Mutating a nanobody against a bacterial DUF302 domain-containing protein

Target sequence: MISQEQAIGFSVELDEEFESVKEKVIEALKVEGFGVLTEIDVKATLKKKLDVDFHPYQILGACNPPLAYEALKIAPHVGLLLPCNVIVNQITDDRVNVSFIDPVLMMEVASEPALKGVAEDAKARLLRVMASLEGEVD

Starting nanobody, numbered sequentially along the chain: QVQLQESGGGLVEAGGSLRLSCLGSGLISDLLYIGWFRQAPGKEREFVASILLESDYINYADSVKGRFTISRDNAKNTVYLQMSSLKPEDTAVYYCAGSRSGGGFVWGQGTQVTVSS

Co-folded model of the target and the binder:
Amino acid sequence: MISQEQAIGFSVELDEEFESVKEKVIEALKVEGFGVLTEIDVKATLKKKLDVDFHPYQILGACNPPLAYEALKIAPHVGLLLPCNVIVNQITDDRVNVSFIDPVLMMEVASEPALKGVAEDAKARLLRVMASLEGEVD
Amino acid sequence: QVQLQESGGGLVEAGGSLRLSCLGSGLISDLLYIGWFRQAPGKEREFVASILLESDYINYADSVKGRFTISRDNAKNTVYLQMSSLKPEDTAVYYCAGSRSGGGFVWGQGTQVTVSS
């Protein structure tokens, strides 16, 4: 039985090296107008703070300034949910998952229906980013 | 699994019209997004048009706005790209692609559109 669990985002898996995928993701985001404003190296942070060995896992805070500006004009407190997070997560030695927050779900959490158009534009752009990461045609 | 199949490509004169179809089969309820992309010889694949399936939010590349229209027929599990006022620079292989909620994209094999003068 395939049942759609409510997901907070959407993702793709790539058979590529982690650092190569991260570089591709950053460049693909740039093409769609997203700059990476923050990066969190979860593996390094957990090693430093807890002495725990974790796999490569990067959180990228991506911001499309025109869309963020429109969102903040509509609902100043939406900043609690910004920027759009993108995750690069090494699943196995040769498989990497790239996950994107769903901006439409962010709008639903904020209970701000006026954000619908901004959220849909952001989502469409992030889905185009994800499409550009696919190097293969099925 | 879900599969996508393009059809409707061909040779058409400049200024003409053509309708491409993207037929989904299998687990199509899993798709979040259907997009049309194209690749001309010697160029990178580029975005053409898309539709978010939950809301029917539609987006077009600037180069095709006003000339191309994306639409869907849920009863037939088909997304259409109506192309009008075709130009030689629209010549390309056209692909439809769908984003799955469980992750990843499924791509069709492509259909050739050739616009001659």
């Amino acid at each position: 039985m395939i049942s759609q669990e409510q997901a907070i985002g959407f993702s793709v898996e790539l058979d590529e090296e982690f650092e190569s995928v991260k570089e591709k993701v950053i460049e693909a985001l740039k093409v769609e107008g997203f700059g990476v404003l923050t990066e969190i190296d979860v593996k390094a942070t957990l090693k430093k703070k807890l002495d725990v060995d974790f796999h490569p896992y990067q959180i990228l805070g991506a911001c499309n300034p025109p869309l963020a500006y429109e969102a903040l004009k509509i609902a100043p407190h939406v900043g609690l949910l910004l920027p759009c997070n993108v995750i690069v997560n090494q699943i196995t030695d040769d498989r990497v998952n790239v996950s994107f927050i769903d901006p439409v779900l962010m709008m639903e959490v904020a209970s701000e229906p006026a954000l619908k158009g901004v959220a849909e534009d952001a989502k469409a752009r992030l889905l185009r980013v994800m499409a550009s990461l696919e190097g293969e045609v099925d | 699994q879900v599969q996508l199949q393009e059809s409707g490509g061909g040779l058409v004169e400049a200024g003409g019209s053509l309708r491409l179809s993207c037929l989904g089969s299998g687990l199509i309820s899993d798709l979040l997004y259907i997009g049309w992309f194209r690749q001309a010889p010697g160029k990178e694949r580029e975005f053409v048009a898309s539709i978010l399936l939950e809301s029917d939010y539609i987006n077009y590349a600037d180069s095709v706005k006003g000339r191309f229209t994306i639409s869907r027929d849920n009863a037939k599990n088909t997304v259409y790209l109506q192309m009008s006022s075709l130009k030689p620079e629209d010549t390309a292989v056209y692909y439809c692609a769908g984003s799955r909620s469980g992750g990843g994209f499924v791509w069709g094999q492509g259909t050739q559109v050739t616009v001659s003068s």

All structures and outcomes here come from computed predictions, and none reflects a measurement of binding.

Design 1. What does Y57R/S99W/G104H do to the starting nanobody?

Result: The predicted effect is strongly negative. In the parent, Tyr57 of CDR2 rests against the target's Glu120 and Asp121. In CDR3, Ser99 grazes target Leu127 and Met130, and Gly104 forms a backbone hydrogen bond with target Ser11, on a strand. Arginine might seem a natural partner for the acidic pair, but the mutant has no reliable docked position, so its contacts cannot be read. Larger side chains may crowd CDR3. The starting sequence remains the parent.

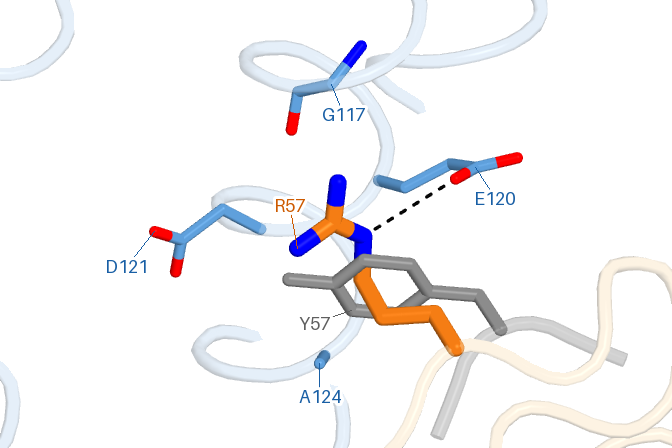
Y57R beside target Glu120, Asp121 and Ala124, with the old side chain in gray, the new one in orange and the target's residues in blue. In every panel, a dashed line is a polar contact in that particular model; the text goes by what most predictions agree on, which may be fewer bonds.

Design 2. How does the nanobody respond to Y33P/L52V/S55R?

Result: It becomes a much poorer predicted binder, and the parent is kept. All three original residues meet a target helix: Tyr33 of CDR1 lies on Leu127, while in CDR2 Leu52 lies against Glu120 and Lys123 and Ser55 hydrogen-bonds to Glu120. The model cannot place the mutant with confidence. Proline removes an aromatic ring and restricts the backbone, and valine has less reach than leucine, so weaker packing is a plausible cause.

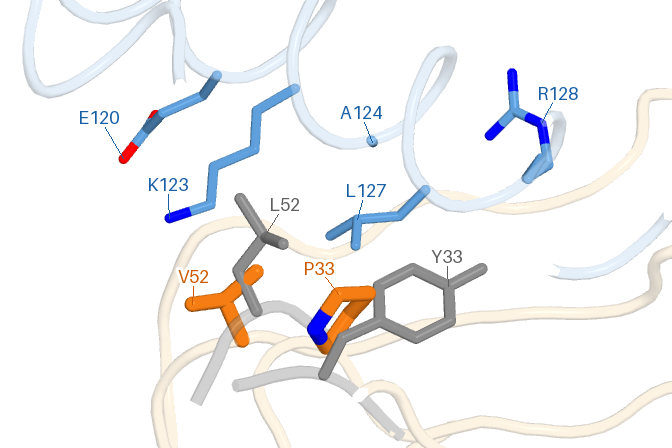
Y33P and L52V, overlaid on the parent's pose, near target Glu120, Lys123 and Leu127.

Design 3. What follows from Y57F/G103D/G104R?

Result: This design scores below the parent and is set aside. Phe57 keeps the tyrosine's contacts with target Glu120 and Asp121 and adds Ala124. In CDR3, Asp103 only brushes the target, much as the glycine did. Arg104 gives up the backbone bond to target Ser11 for a hydrogen bond to the backbone of Glu13 and a salt bridge with Asp15, which also brings it close to the like charge of target Arg95. Framework Trp107 loses its packing on target Ala131 and Val137. These losses and the repulsion may outweigh the new salt bridge.

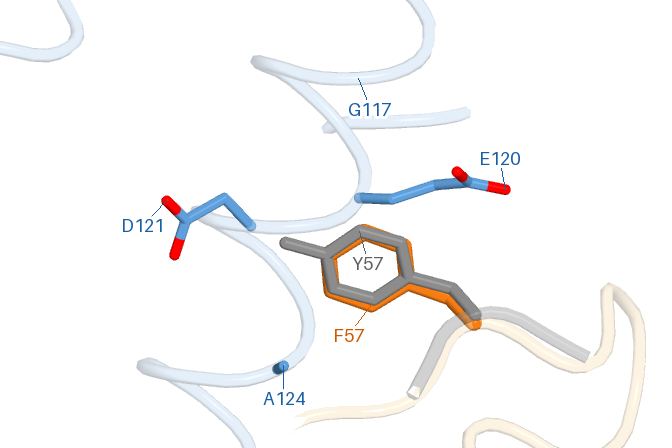
Y57F with target Glu120, Asp121 and Ala124.

Design 4. How does Y33F/S55Q/S101N compare with the parent?

Result: The modelled interface improves greatly, and this design becomes the parent. Phe33, lacking the tyrosine's hydroxyl, still covers target Leu127 and also meets Arg128. The longer Gln55 trades serine's hydrogen bond for packing against target Val104 and Glu120. Position 101 in CDR3 has no lasting contact before or after. Elsewhere, the nanobody's Leu32 settles on target Phe10 and the backbone of Gly102 bonds to target Ser11, although Phe105 stops packing on target Glu134. Broader packing may explain the gain, but no single mutation can be credited.

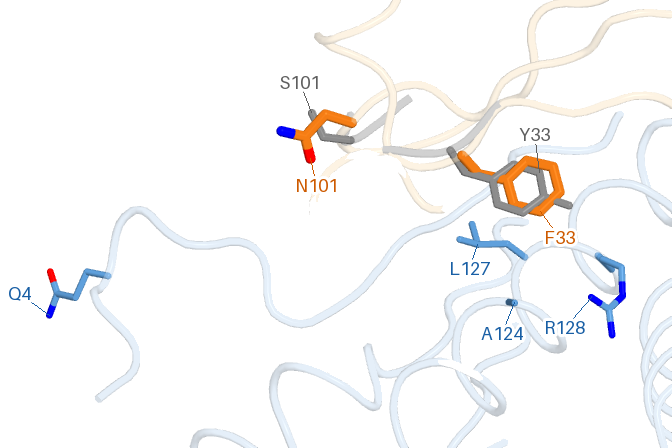
Y33F and S101N, with target Gln4, Ala124, Leu127 and Arg128.

Design 5. What happens with F33Y/G102S/G104Y?

Result: The outcome is a predicted loss, so design 4 stays the parent. Tyr33 keeps target Leu127 but not Arg128. Positions 102 and 104 both lose their backbone bonds to target Ser11: Ser102 now just skims that residue, and Tyr104 lies against target Glu134. The nanobody's Asn101 and Gly103 form new backbone bonds with target Ser11 and Glu13, respectively. CDR3 thus appears to pair with the strand in a shifted register, perhaps because the original shape relies on glycine's flexibility.

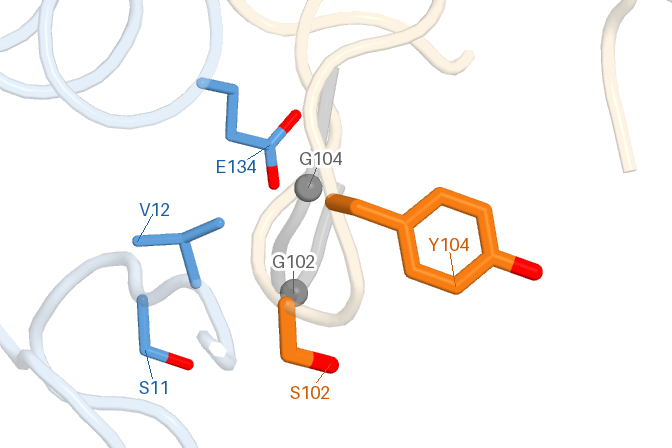
G104Y and G102S alongside target Ser11, Val12 and Glu134.

Design 6. Where does F33V/L52G/Y57W leave the interface?

Result: It deteriorates sharply in the model, and the parent is unchanged. Before mutation, Phe33 covers target Leu127 and Arg128, Leu52 meets Glu120, Lys123 and Ala124, and Tyr57 meets Glu120, Asp121 and Ala124. No dependable complex emerges for the mutant. Valine and glycine remove much of the nonpolar surface facing this helix, and a larger ring at 57 probably cannot make up for it.

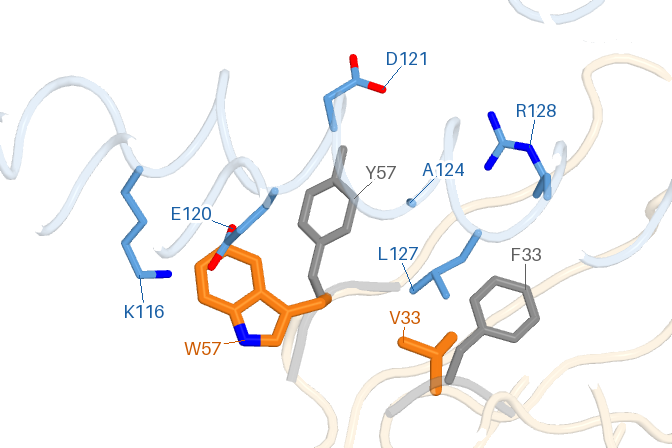
Y57W and F33V, superimposed on the parent's pose, by target Glu120, Asp121, Ala124 and Leu127.

Design 7. What is the effect of D56G/S99A/F105L?

Result: The predicted effect is positive, and all three mutations are carried forward. Phe105 in CDR3 packed on target Met130 and Ala131, with a backbone hydrogen bond to Glu134. Leu105 lacks that bond but packs against all three and also target Val12, suggesting that a branched aliphatic chain fits well between helix and strand. Position 56 in CDR2 still has no stable contact, and Ala99 touches target Leu127 and Met130 as lightly as serine did. The nanobody's Trp107 gains a hydrogen bond to target Glu134, while its Asn59 and Gly102 lose theirs to target Arg128 and Ser11. Leu105 has the most visible effect, but it is not tested alone.

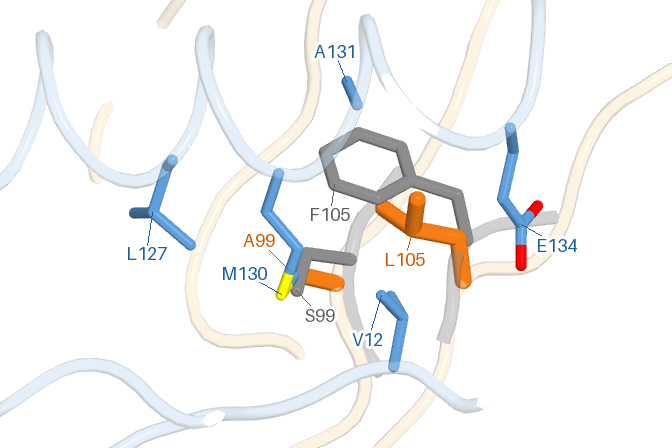
F105L and S99A among target Val12, Leu127, Met130, Ala131 and Glu134.

Design 8. How does L32S/F33W/L52T fare?

Result: It scores far below the parent, design 7, which is retained. There, Leu32 of CDR1 lies on target Phe10, Phe33 on Leu127, and Leu52 on Glu120, Lys123 and Ala124. The mutant's placement is too uncertain to interpret. Turning both leucines into small polar residues probably sacrifices hydrophobic packing, and tryptophan may be too large for position 33.

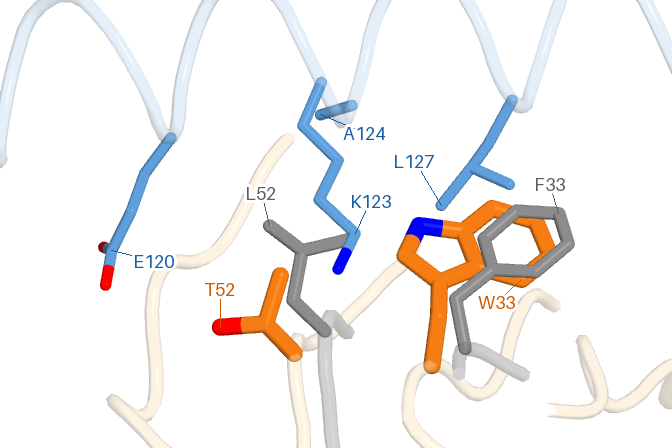
L52T and F33W facing target Glu120, Lys123, Ala124 and Leu127.

Design 9. What does N101E/G103L/G104E do in CDR3?

Result: The predicted loss is large, and design 7 continues as the parent. Its Asn101 and Gly103 make only glancing contact with target Ala7 and Ser11, while Gly104 holds the backbone bond to Ser11. The mutant finds no convincing binding position. Replacing the glycines could hinder the loop's fit, and the added glutamates could be repelled by target Glu13, Asp15 and Glu134.

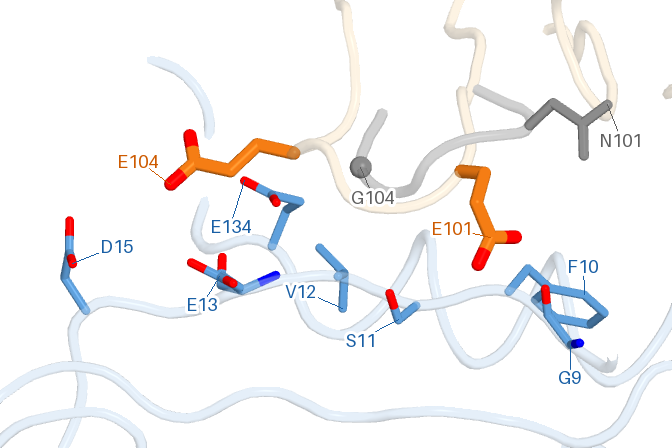
G104E and N101E near target Ser11, Glu13, Asp15 and Glu134.

Design 10. What comes of F33Y/E54S/I58T?

Result: This is a far poorer predicted binder than the parent, with no trustworthy model of the complex, and it is dropped. Phe33 lies on target Leu127, as tyrosine did in earlier designs, and neither Glu54 nor Ile58 of CDR2 touches the target consistently. The contacts do not explain the result, though an indirect effect on the shape of CDR2 is possible.

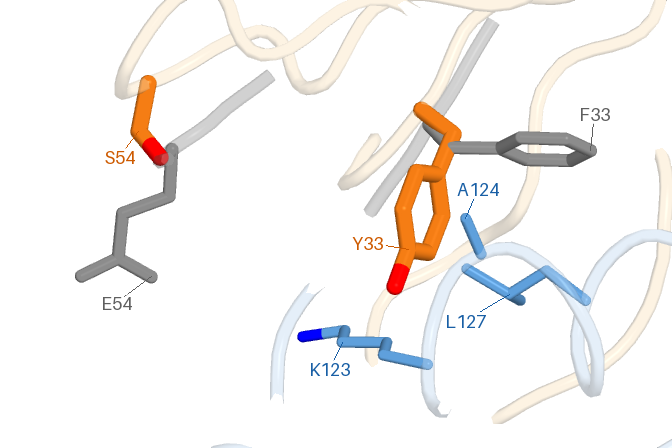
F33Y and E54S, placed on the parent's pose, with target Lys123, Ala124 and Leu127.

Design 11. How does Y57I/G104D/L105M change things?

Result: The modelled interface deteriorates markedly, so the parent stands. Ile57 keeps target Asp121 but loses Glu120 and Ala124. Asp104 loses the bond to target Ser11 and finds no steady partner, and Met105 retains only target Ala131 from the leucine's patch. The whole nanobody shifts: its Leu32 leaves target Phe10 for Glu120, Lys123 and Ala124, while Leu52 comes off target Lys123 and Gln55 off target Glu120. Loosening CDR2 and CDR3 together may be what lets it slide.

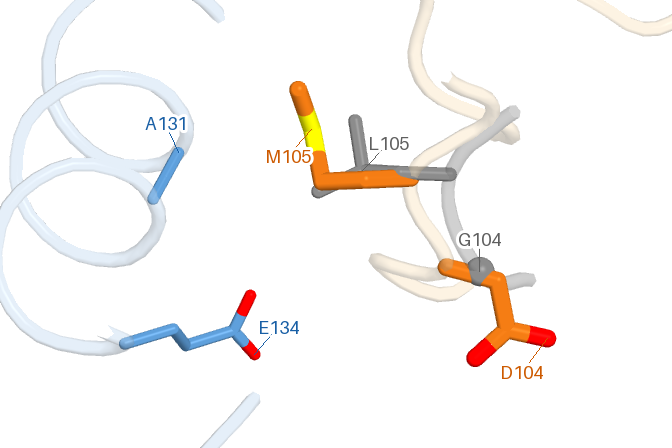
L105M and G104D by target Ala131 and Glu134, with the parent overlaid on the mutant's pose.

Design 12. What does the model make of F33Y/S50D/L53I?

Result: It shows a predicted gain, and this design takes over as the parent. Ser50 in CDR2 hardly reached target Arg128, whereas Asp50 packs against it and forms a salt bridge, placing a negative charge beside a positive one. Tyr33 covers target Leu127 as phenylalanine did, and position 53 in CDR2 remains without a stable contact. The framework engages too: Gln39 hydrogen-bonds to target Glu136, and Arg45 to the backbone of target Ala131 and Glu134. The salt bridge is a likely contributor, though not isolated. F33Y also appeared in designs 5 and 10, so it evidently does not decide the outcome alone.

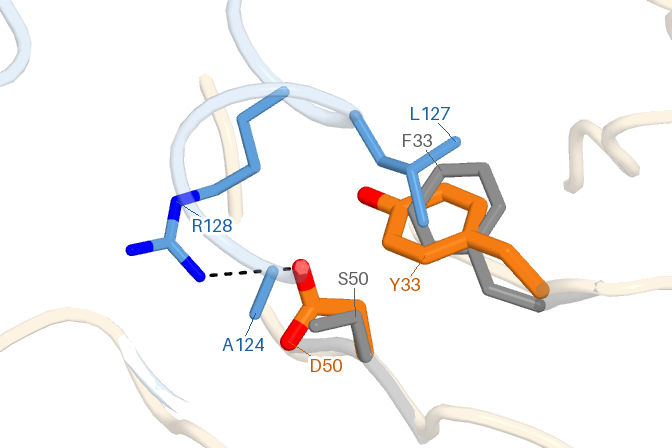
F33Y and S50D next to target Ala124, Leu127 and Arg128.

Design 13. What is the outcome of Y33M/L52F/L105F?

Result: The predicted effect is heavily negative, leaving design 12 as the parent. The mutations alter the packing of Tyr33 on target Leu127, of Leu52 on Glu120, Lys123 and Ala124, and of Leu105 on Val12, Met130, Ala131 and Glu134. Although all the replacements are hydrophobic, the nanobody is no longer docked reliably, which suggests that shape matters too. Earlier parents accommodated Phe105, so suspicion falls more on positions 33 and 52.

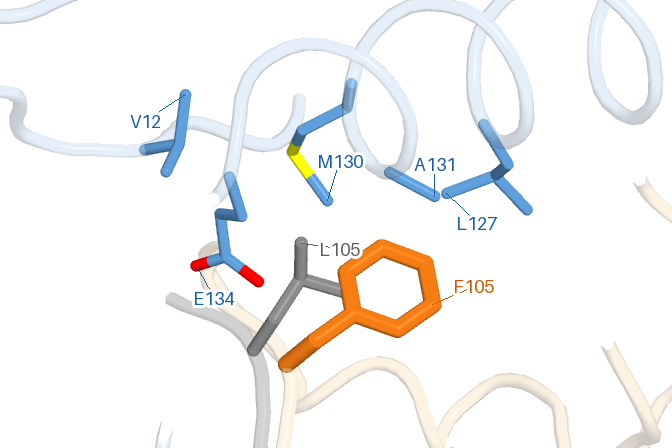
L105F amid target Val12, Leu127, Met130, Ala131 and Glu134.

Design 14. How does L32N/Y57L/L105V measure up?

Result: The design scores far below the parent and is not kept. Asn32 gives up target Phe10 and only grazes Lys123. Leu57 holds target Glu120 but not Asp121 or Ala124. The shorter Val105 keeps target Met130 and Ala131 and makes a backbone bond to Glu134, but no longer reaches Val12. The nanobody's Gln39 and Arg45 lose their hydrogen bonds to target Glu136 and the backbone of Ala131 and Glu134. Tyr33 gains packing on target Arg128, and Gly102 and Trp107 gain bonds to the backbone of target Ser11 and Glu134, apparently too little to offset the losses.

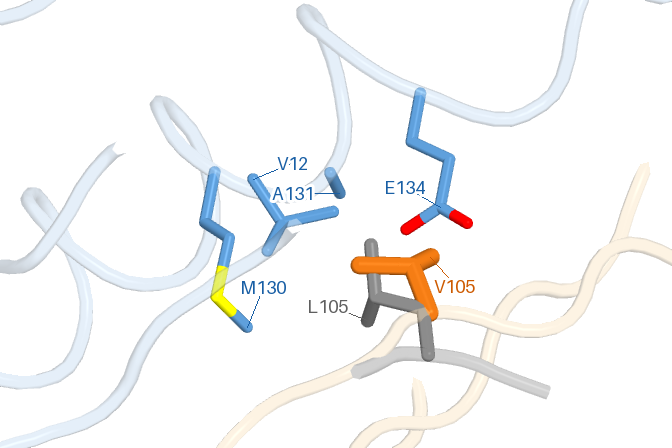
L105V with target Val12, Met130, Ala131 and Glu134.

Design 15. What does Y33F/D50E/Y57Q bring?

Result: A large predicted loss follows, and the parent is retained. Phe33 still covers target Leu127, and Glu50 preserves the packing and salt bridge with Arg128. Gln57, however, meets only target Glu120, losing Asp121 and Ala124. The nanobody's Leu32 gains target Leu127, but Gln39 loses its bond to target Glu136 and Arg45 its bonds to the backbone of target Ala131 and Gly135. The missing ring at 57 may be responsible, or the longer acid at 50 may nudge the framework away.

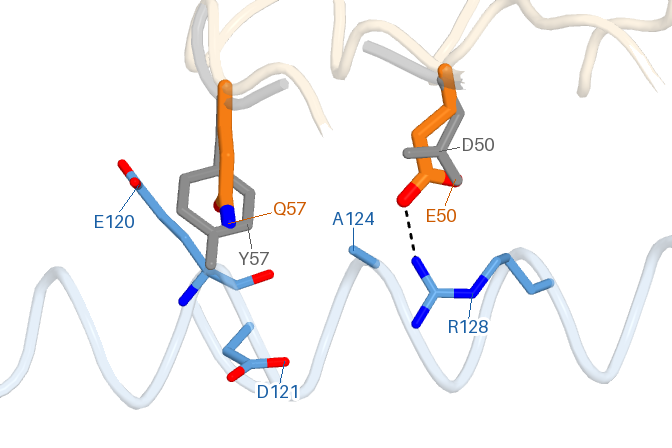
Y57Q and D50E opposite target Glu120, Asp121, Ala124 and Arg128.

The best design overall is design 12, a far better predicted binder than the starting nanobody, with a confidently modelled interface. It carries S50D/L53I/S55Q/D56G/S99A/S101N/F105L, and position 33 is back to tyrosine.

Its sequence: QVQLQESGGGLVEAGGSLRLSCLGSGLISDLLYIGWFRQAPGKEREFVADILIEQGYINYADSVKGRFTISRDNAKNTVYLQMSSLKPEDTAVYYCAGARNGGGLVWGQGTQVTVSS

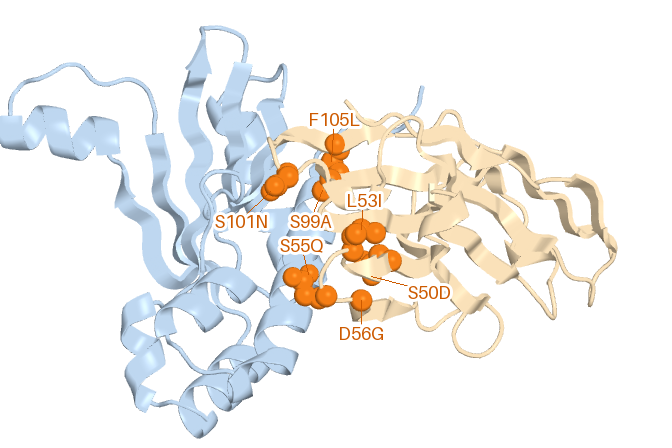
The complex of design 12, with the target in pale blue, the nanobody in pale orange and the side chains that differ from the start as orange spheres.

What does this target want from a binder? Since mutations always came in groups, the preferences are inferences. Along the target's helix, the predictions favor tyrosine or phenylalanine at nanobody position 33 over Leu127, leucine at 52 and tyrosine at 57 around Glu120 and Ala124, glutamine at 55 against Glu120, and aspartate at 50 opposite Arg128. Toward the target's strand, they favor leucine at 32 on Phe10, glycine at 104 for backbone pairing with Ser11, and leucine at 105 bridging Val12, Met130 and Ala131.

The framework shares the load in the model. Phe37 and Trp107 pack on target Ala131, Phe47 on Arg128 and Tyr95 on Val137, while Gln39, Arg45 and Trp107 hydrogen-bond to the stretch from target Ala131 to Glu136.

The predictions disfavor designs that replace the CDR3 glycines, put small polar residues at 32, lose the ring at 33 or 57, or exchange Leu52 for something smaller or bulkier. Designs 3 and 15 suggest that a salt bridge is not enough when the surrounding packing and hydrogen bonds are lost.